Client: The target is a bacterial DUF4287 domain-containing protein.

Target sequence: MSSPEEMAQSMRNNMLEKTGKTSEEWQKVVSSLALEKHGQIVKHLKGEYSVTHGFANLIAHDFLNKNDTQELDLIAQQYEKKPELKPIYDAIISALSDLTDIDISPKKAYVSLRRNKQFALIQPSTKTRLDVGINMKDEPTTDRLEASGSFNGMVSHRVRLTDVAQVDDELMGWIKLAYEKA

Starting minibinder sequence: SAEEELRDKFRELIELIRELIRTRRQLRHAGGDDAPELRVSIWVLRHEIRRVIREIRLVIWLNSN

Predicted structure:
């Protein structure tokens, strides 16, 4: 059964045939309009270019969410040569999905997790080790919850992960404690 | 002003919700050929609603003490 994401990709693949311009060409058209709202873009595409409603919705969505696409590209680049670490990252993000006020902010080498301030970061530090930096200034270290040391000056602690099974209640408890104090 | 920006974003949110409701009605009456585009549009509109909610929360956060 086709998911909405797969159907959307099929629409992008047929964009030239169905609308007369490629997805990339439509993005250039929309970028020149300086319109900021979904409904404004859709109305313009339908009125000025006779684009059907379904394609207009998809074009507007892709334009307004291009920063999300850039963020996915950064995350993909971090894990491109480290594919065994991506399930660890995905598990952490999934475990935080019920906390809707987290700003997931990808950088070149890591992903910053922010609320009012950064409370954690996720870094694929080697091909086989993913580091979670956690900002908990007053928390004592354990064997697993290490002082950050030279790892990253913006967080107080580090947890080293090599396997998705290590995304457990203990790790998530530390991350959520930092989240609550952010 | 933060007040004007919030009012504008709530307006946008309401319009997206109205469009989502209209699109769901269209899907209930759709023939087979129209259904995939309508399902993508519903998916798009849910993402757009989430985006606007995130923007509202950011405005509130930036303007809190």
């Amino acid at each position: 059964m086709s998911s909405p994401e797969e159907m959307a990709q099929s629409m992008r693949n047929n964009m030239l045939e169905k609308t007369g311009k490629t997805s990339e060409e439509w993005q250039k058209v929309v970028s020149s309009l300086a319109l900021e709202k979904h409904g404004q873009i859709v109305k313009h595409l339908k009125g000025e270019y006779s684009v059907t409603h379904g394609f207009a919705n998809l074009i507007a969505h892709d334009f307004l969410n291009k920063n999300d696409t850039q963020e996915l590209d950064l995350i993909a680049q971090q894990y491109e040569k480290k594919p065994e670490l991506k399930p660890i990252y995905d598990a952490i993000i999934s475990a935080l999905s019920d906390l809707t006020d987290i700003d997931i902010s990808p950088k070149k080498a890591y992903v910053s997790l922010r609320r009012n301030k950064q409370f954690a970061l996720i870094q694929p530090s080697t091909k086989t080790r993913l580091d979670v930096g956690i900002n908990m200034k007053d928390e004592p270290t354990t064997d697993r919850l290490e002082a950050s040391g030279s790892f990253n000056g913006m967080v107080s602690h580090r947890v080293r992960l090599t396997d998705v099974a290590q995304v457990d209640d203990e790790l998530m408890g530390w991350i959520k404690l930092a989240y609550e104090k952010a | 002003s933060a007040e004007e920006e919030l009012r504008d974003k709530f307006r946008e949110l309401i319009e997206l919700i109205r469009e989502l409701i209209r699109t769901r009605r269209q899907l209930r009456h759709a023939g087979g050929d129209d259904a995939p585009e309508l399902r993508v549009s519903i998916w798009v509109l849910r993402h757009e609603i989430r985006r606007v909610i995130r923007e509202i929360r950011l405005v509130i956060w930036l303007n809190s003490n």

Consultant: All structures and binding outcomes discussed here are computed predictions, not measurements.

Client: What happens with E37W and R57Y in the binder's second helix?

Consultant: Binder E37 rests against target M11 and F55, while R57 touches target T100 and D101 and hydrogen-bonds to the T100 backbone. The mutant is disfavored by the calculation. W37 lies against target G54 instead, and Y57 finds no lasting partner. Binder S41 also loses its hydrogen bond to target N57. Either replacement could be responsible, since both give up contacts.

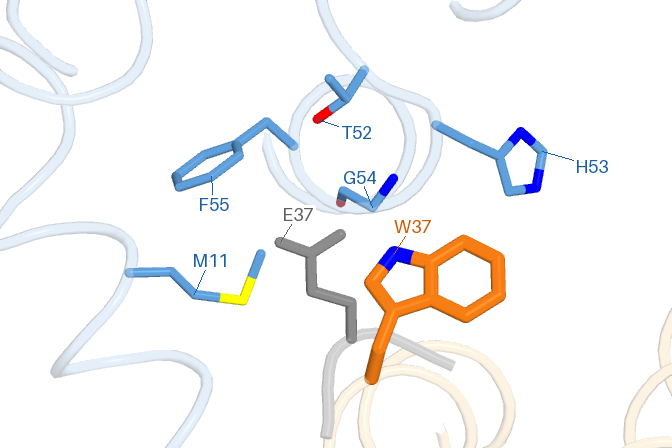
E37W is shown near target M11, G54 and F55, with the old side chain gray, the new one orange and target residues blue. Each close-up shows one of several predicted models, with close polar atoms joined by dashes; a bond that most other predictions lack is treated as absent in the text.

Client: What about E12W in the first helix with S41H in the second?

Consultant: Binder E12 lies against target K37, and S41 hydrogen-bonds to target N57. The predicted effect is strongly negative. No reliable bound arrangement emerges, so there are no new contacts to interpret. Both replacements add bulk, which may crowd the interface.

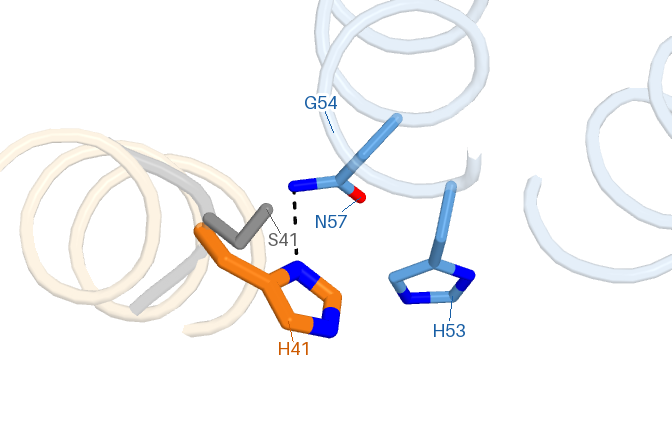
S41H is shown with target H53, G54 and N57.

Client: How does R51P fare on its own?

Consultant: Binder R51, in the second helix, leans on target L64. This mutant is disfavored by the calculation. P51 makes no consistent contact with the target. Losing arginine's long reach probably matters, and proline may also distort the helix because it lacks a backbone amide hydrogen.

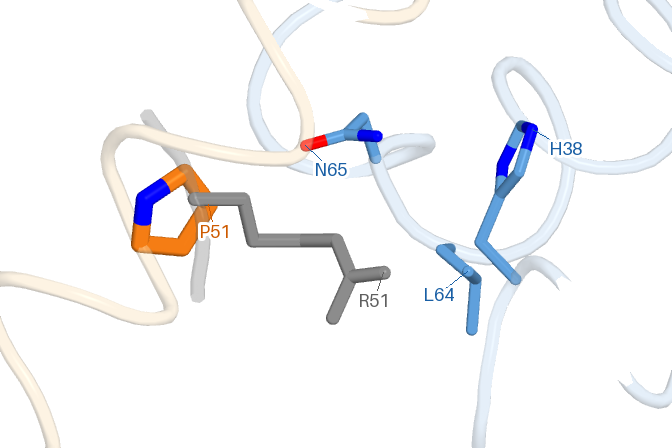
R51P is shown with target H38, L64 and N65.

Client: And D8K together with S41H?

Consultant: Binder D8, in the first helix, forms a salt bridge with target K37, and S41 bonds to target N57. The pair is strongly disfavored by the calculation, again with no dependable placement on the target. K8 would put a positive charge near a lysine. S41H is a suspect because both mutants containing it fare badly, but neither isolates it.

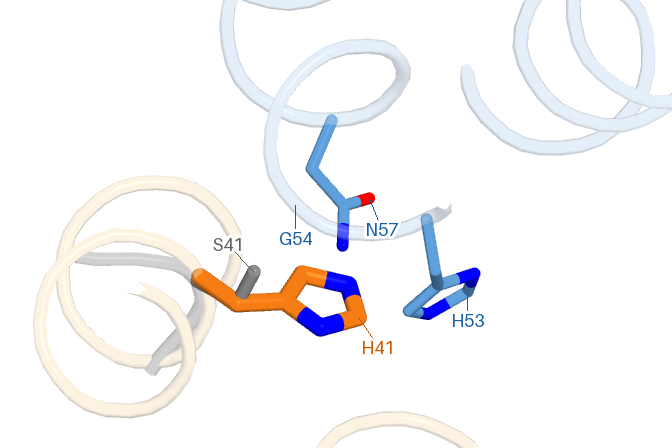
S41H is overlaid on the earlier design's pose, beside target H53, G54 and N57.

Client: What do R39E and E48Y do?

Consultant: Both sit in the binder's second helix. R39 touches target M7, while E48 lies against target H38 and hydrogen-bonds to H61 and N65. Their predicted effect is strongly negative, and the complex cannot be modelled with confidence. Tyrosine may be unable to reproduce the carboxylate's hydrogen bonds, though the charge reversal at position 39 could also contribute.

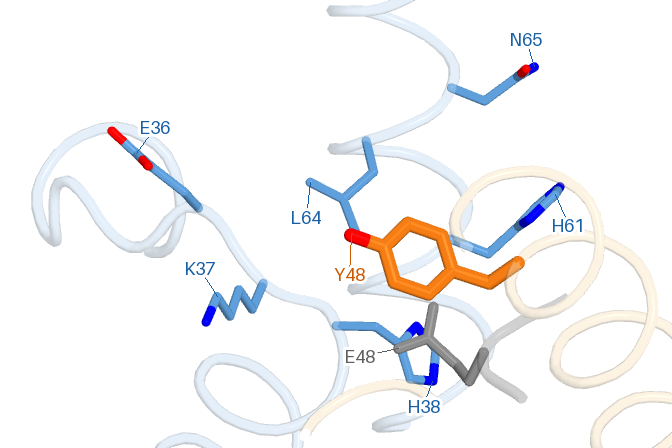
E48Y is shown among target residues including H38, H61, L64 and N65.

Client: How about L45Y?

Consultant: Binder L45, midway along the second helix, only grazes target H38 and N57. The replacement is favored by the calculation, and this mutant becomes the running best. Y45 sits against target N57 and hydrogen-bonds to both it and H53. Tyrosine probably suits this polar patch because its ring supplies contact surface and its hydroxyl makes bonds that leucine cannot. Nearby contacts rearrange too: binder E12 and E48 gain hydrogen bonds to target H38, while binder E19 and E48 lose theirs to target H53 and H61, respectively.

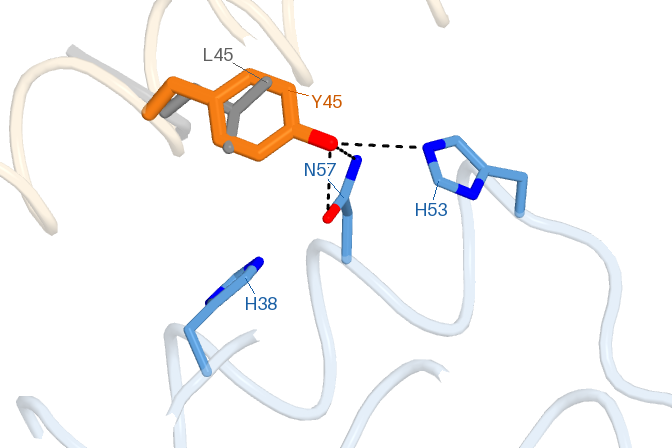
L45Y is shown with target H38, H53 and N57.

Client: With Y45 carried forward, what comes of E37H and R51E?

Consultant: Here binder E37 touches target M11, and R51 still meets target L64. The predicted effect is negative. H37 reaches target M11 and F55, but E51 has no stable contact and the binder shifts. The lost L64 contact is a plausible cause, as with proline, although the two replacements cannot be separated.

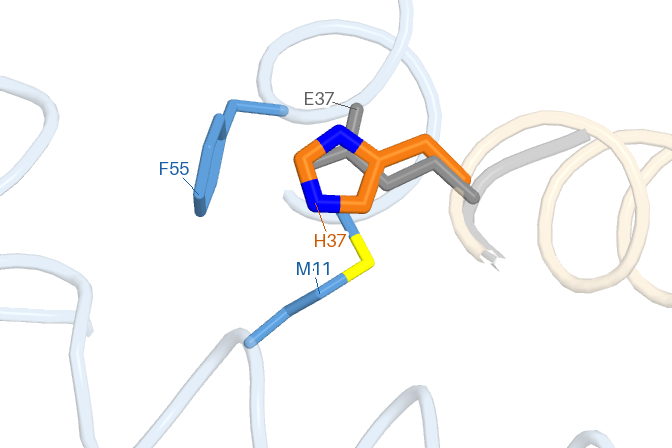
E37H is shown by target M11 and F55, with the old binder overlaid on the new pose.

Client: What if the only replacement is R51L?

Consultant: That exchanges the arginine beside target L64 for a shorter, nonpolar side chain. It is disfavored by the calculation. L51 merely brushes target N65, the binder moves, and its Y45 loses the hydrogen bond to target N57. Hydrophobicity alone seems insufficient here, and arginine's length may be what lets it reach L64.

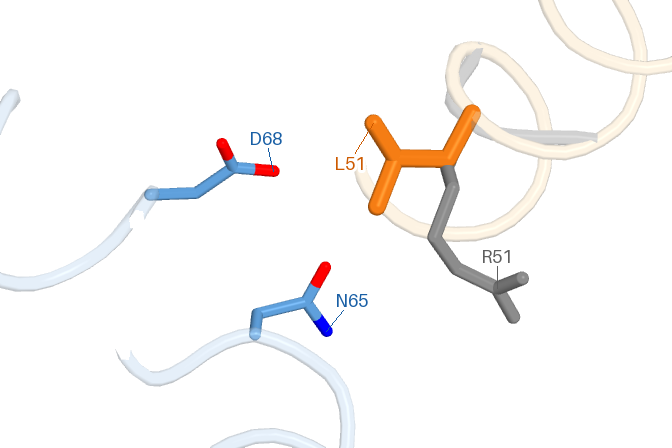
R51L is shown by target N65 and D68, with the old binder overlaid on the new pose.

Client: How do D8S and H47E compare with the running best?

Consultant: Binder D8 has its salt bridge to target K37, and H47, in the second helix, rests on target H61. The predicted effect is positive, making this the running best. S8 hydrogen-bonds to target K37 through both backbone and side chain, and E47 keeps the H61 contact. A small hydroxyl may fit beside K37 better than a carboxylate, or glutamate may complement the target histidine. Neither replacement can take sole credit.

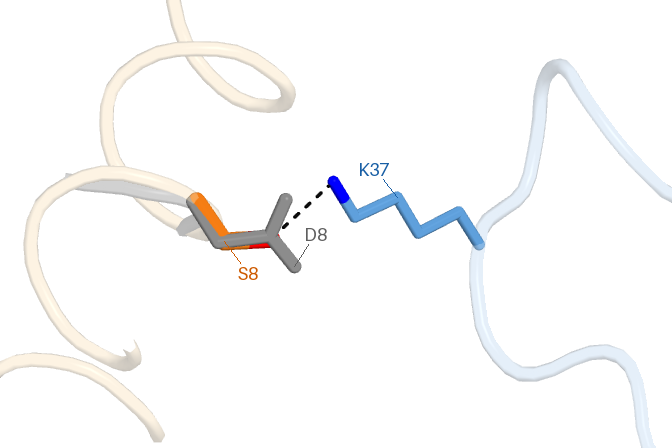
D8S is shown by target K37, with the old binder overlaid on the new pose.

Client: Keeping those, what does E12R do?

Consultant: Binder E12 lies along target K37 and hydrogen-bonds to the backbone of target H38. This mutant is strongly disfavored by the calculation. R12 still touches K37, but the backbone bond disappears. Target H38 also loses its contact with binder L16 and its hydrogen bond with binder E48. The likely problem is that arginine cannot replace glutamate as a hydrogen-bond acceptor and brings positive charge next to a lysine.

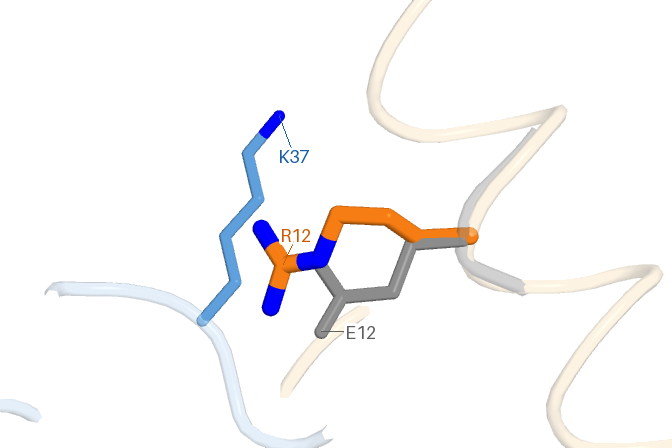
E12R is shown by target K37, with the old binder overlaid on the new pose.

Client: What about E37Y with L62K?

Consultant: Binder E37 touches target M11, while L62, near the end of the second helix, has no regular target partner. The mutant is favored by the calculation and becomes the running best. Y37 spreads across target M7, M11 and F55, and K62 remains unengaged. Binder V40 gains target P4, while binder R39 leaves target M7. An aromatic ring against this nonpolar patch is a plausible explanation, though L62K may contribute. A ring is no guarantee, given the paired mutants with tryptophan or histidine here.

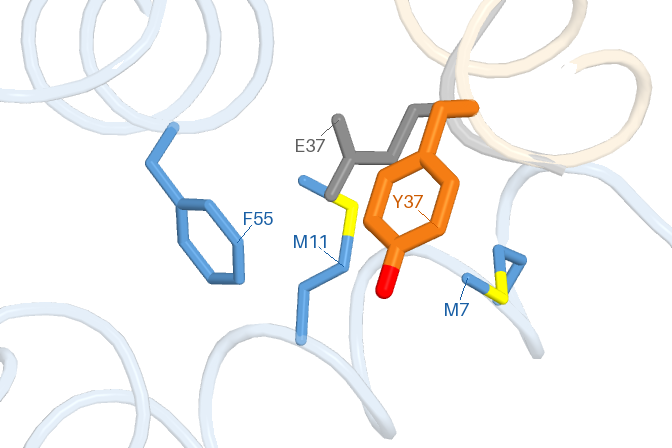
E37Y is shown by target M7, M11 and F55, with the old binder overlaid on the new pose.

Client: On that background, how do E48W and R51H fare?

Consultant: Binder E48 now hydrogen-bonds to target H38 and N65 and touches H61, while R51 contacts target L64. The predicted effect is strongly negative. W48 lies against target H38 and L64 without those hydrogen bonds, H51 holds no contact, and the binder is displaced. Added nonpolar surface apparently does not make up for the lost polar bonds and the shorter side chain at position 51.

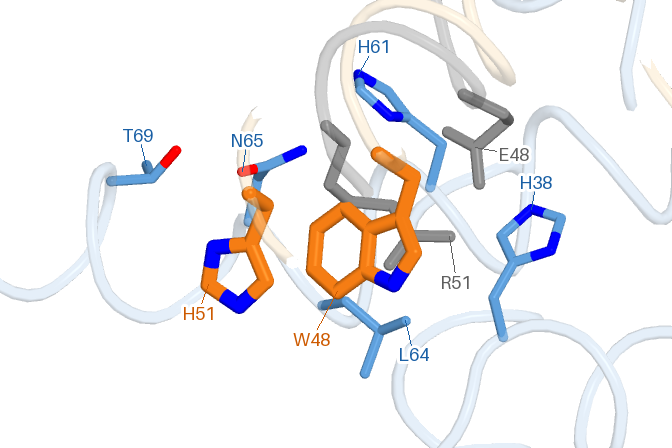
E48W and R51H are shown with target H38, H61, L64, N65 and T69.

Client: And E12S with E48N?

Consultant: Both binder glutamates hydrogen-bond to target H38, with E12 also touching target K37 and E48 bonding to target N65. The combination is strongly disfavored by the calculation. S12 hardly reaches K37. N48 still touches H38 and bonds to target H61, but the glutamates' hydrogen bonds are gone. Polarity alone seems inadequate, so length or negative charge probably matters at one or both sites.

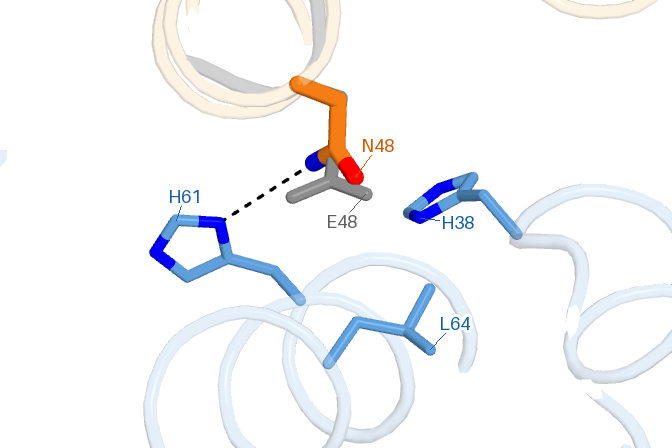
E48N is shown by target H38, H61 and L64, with the old binder overlaid on the new pose.

Client: What follows from P36I and L58F in the binder's second helix?

Consultant: Binder P36 touches target M7, and binder L58 has no persistent target contact. The predicted effect is roughly neutral, so the running best stays. I36 keeps the M7 contact, and F58 picks up none. Binder R39 regains target M7 while Y37 loses it, and binder V40 loses target P4. These exchanges may approximately cancel.

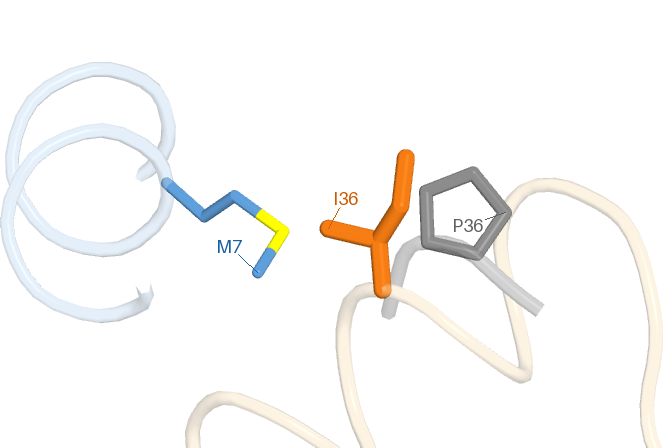
P36I is shown with target M7.

Client: How about S8T and V40Y?

Consultant: Binder S8 hydrogen-bonds to target K37, and V40, in the second helix, nestles among target P4, M7, A8 and M11. Here the predicted effect is strongly negative. T8 only skims K37. Y40 trades target P4 for target L58, and binder W43 loses its hold on target E5. Tyrosine may be too large for this spot, and threonine's extra methyl may disturb serine's bonding geometry, but their shares are unknown.

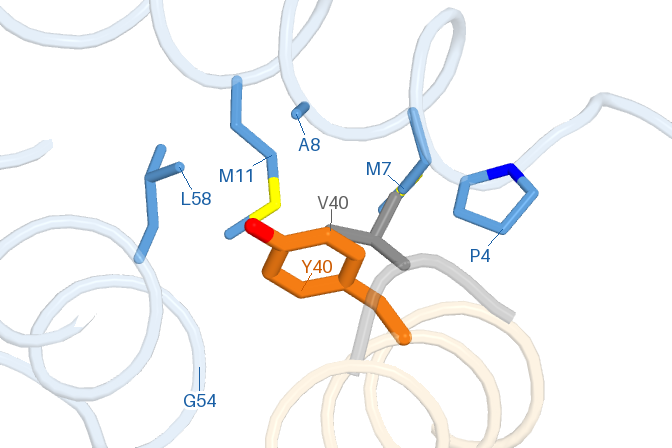
V40Y is shown among target residues including P4, M7, A8, M11 and L58.

Client: What happens when the binder's L58F is paired with V44E?

Consultant: Binder V44, in the middle of the second helix, sits against target N57, L58 and H61, whereas binder L58 has no steady partner. This mutant is strongly disfavored by the calculation, and no credible bound structure results. Since L58F also appears in a neutral pair, V44E is the likelier cause, probably because burying a charge against a leucine is costly.

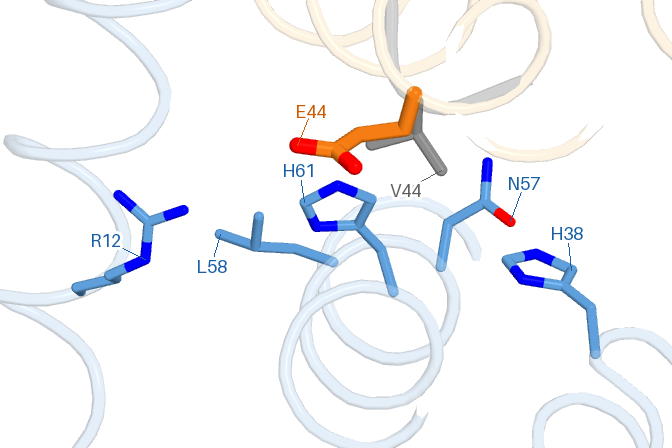
V44E is overlaid on the earlier design's pose, beside target R12, H38, N57, L58 and H61.

Client: What do Y45M and E48R do?

Consultant: Binder Y45 hydrogen-bonds to target H53 and N57, and E48 to target H38 and N65. Together the replacements have a strongly negative predicted effect. M45 touches target H38, and R48 touches target H38 and L64, but neither keeps those bonds. The binder shifts, and its R51 leaves L64 for a salt bridge with target D68. That new pairing apparently cannot offset the loss of hydrogen bonds at both positions.

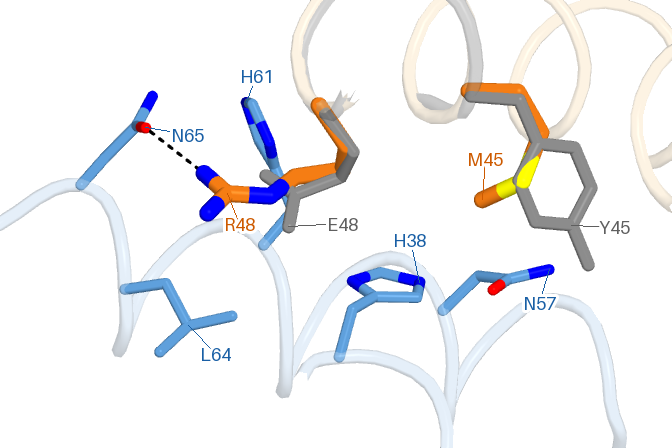
E48R and Y45M are shown by target H38, N57, H61, L64 and N65, with the old binder overlaid on the new pose.

Client: Which design is best overall?

Consultant: It is the one carrying D8S, E37Y, L45Y, H47E and L62K. It is strongly favored by the calculation over the start, and its interface is predicted with confidence.

Final sequence: SAEEELRSKFRELIELIRELIRTRRQLRHAGGDDAPYLRVSIWVYREEIRRVIREIRLVIWKNSN

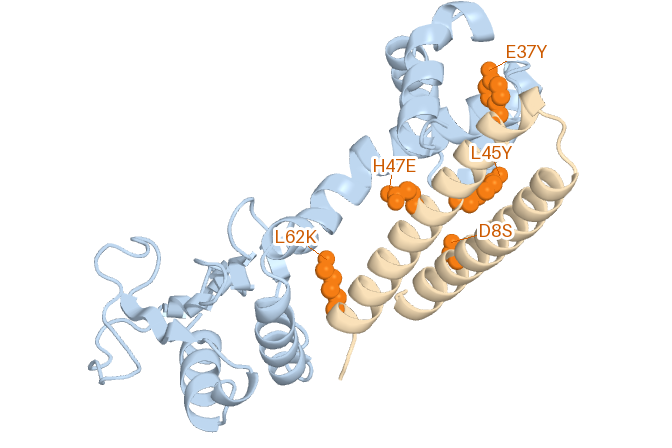
The whole final complex is shown with the target pale blue, the binder pale orange and side chains that differ from the start as orange spheres.

Client: What does this target want from a binder?

Consultant: The predictions favor a second helix that combines close nonpolar contact with well-placed hydrogen bonds. Compact valines at binder positions 40 and 44 fit against the target's P4 to M11 stretch and its N57, L58 and H61, respectively. Beside them, binder Y37 covers target M7, M11 and F55, and binder W43 meets target P4, E5 and H61, although no mutant tests that tryptophan.

The clearest evidence comes from single replacements. They favor tyrosine at binder position 45 for bonding to target H53 and N57, glutamate at 12 beside target K37 and the H38 backbone, and a long arginine at 51 reaching target L64. Paired replacements suggest, less firmly, glutamate at 48 for target H38 and N65, small serines at 8 and 41 for target K37 and N57, and glutamate at 47 against target H61.

The predictions argue against a positive charge at binder position 12 and shorter side chains at 51. With the caution due to paired mutants, they also argue against bulk at 40 or 41, a charge at 44, and giving up the glutamate at 48.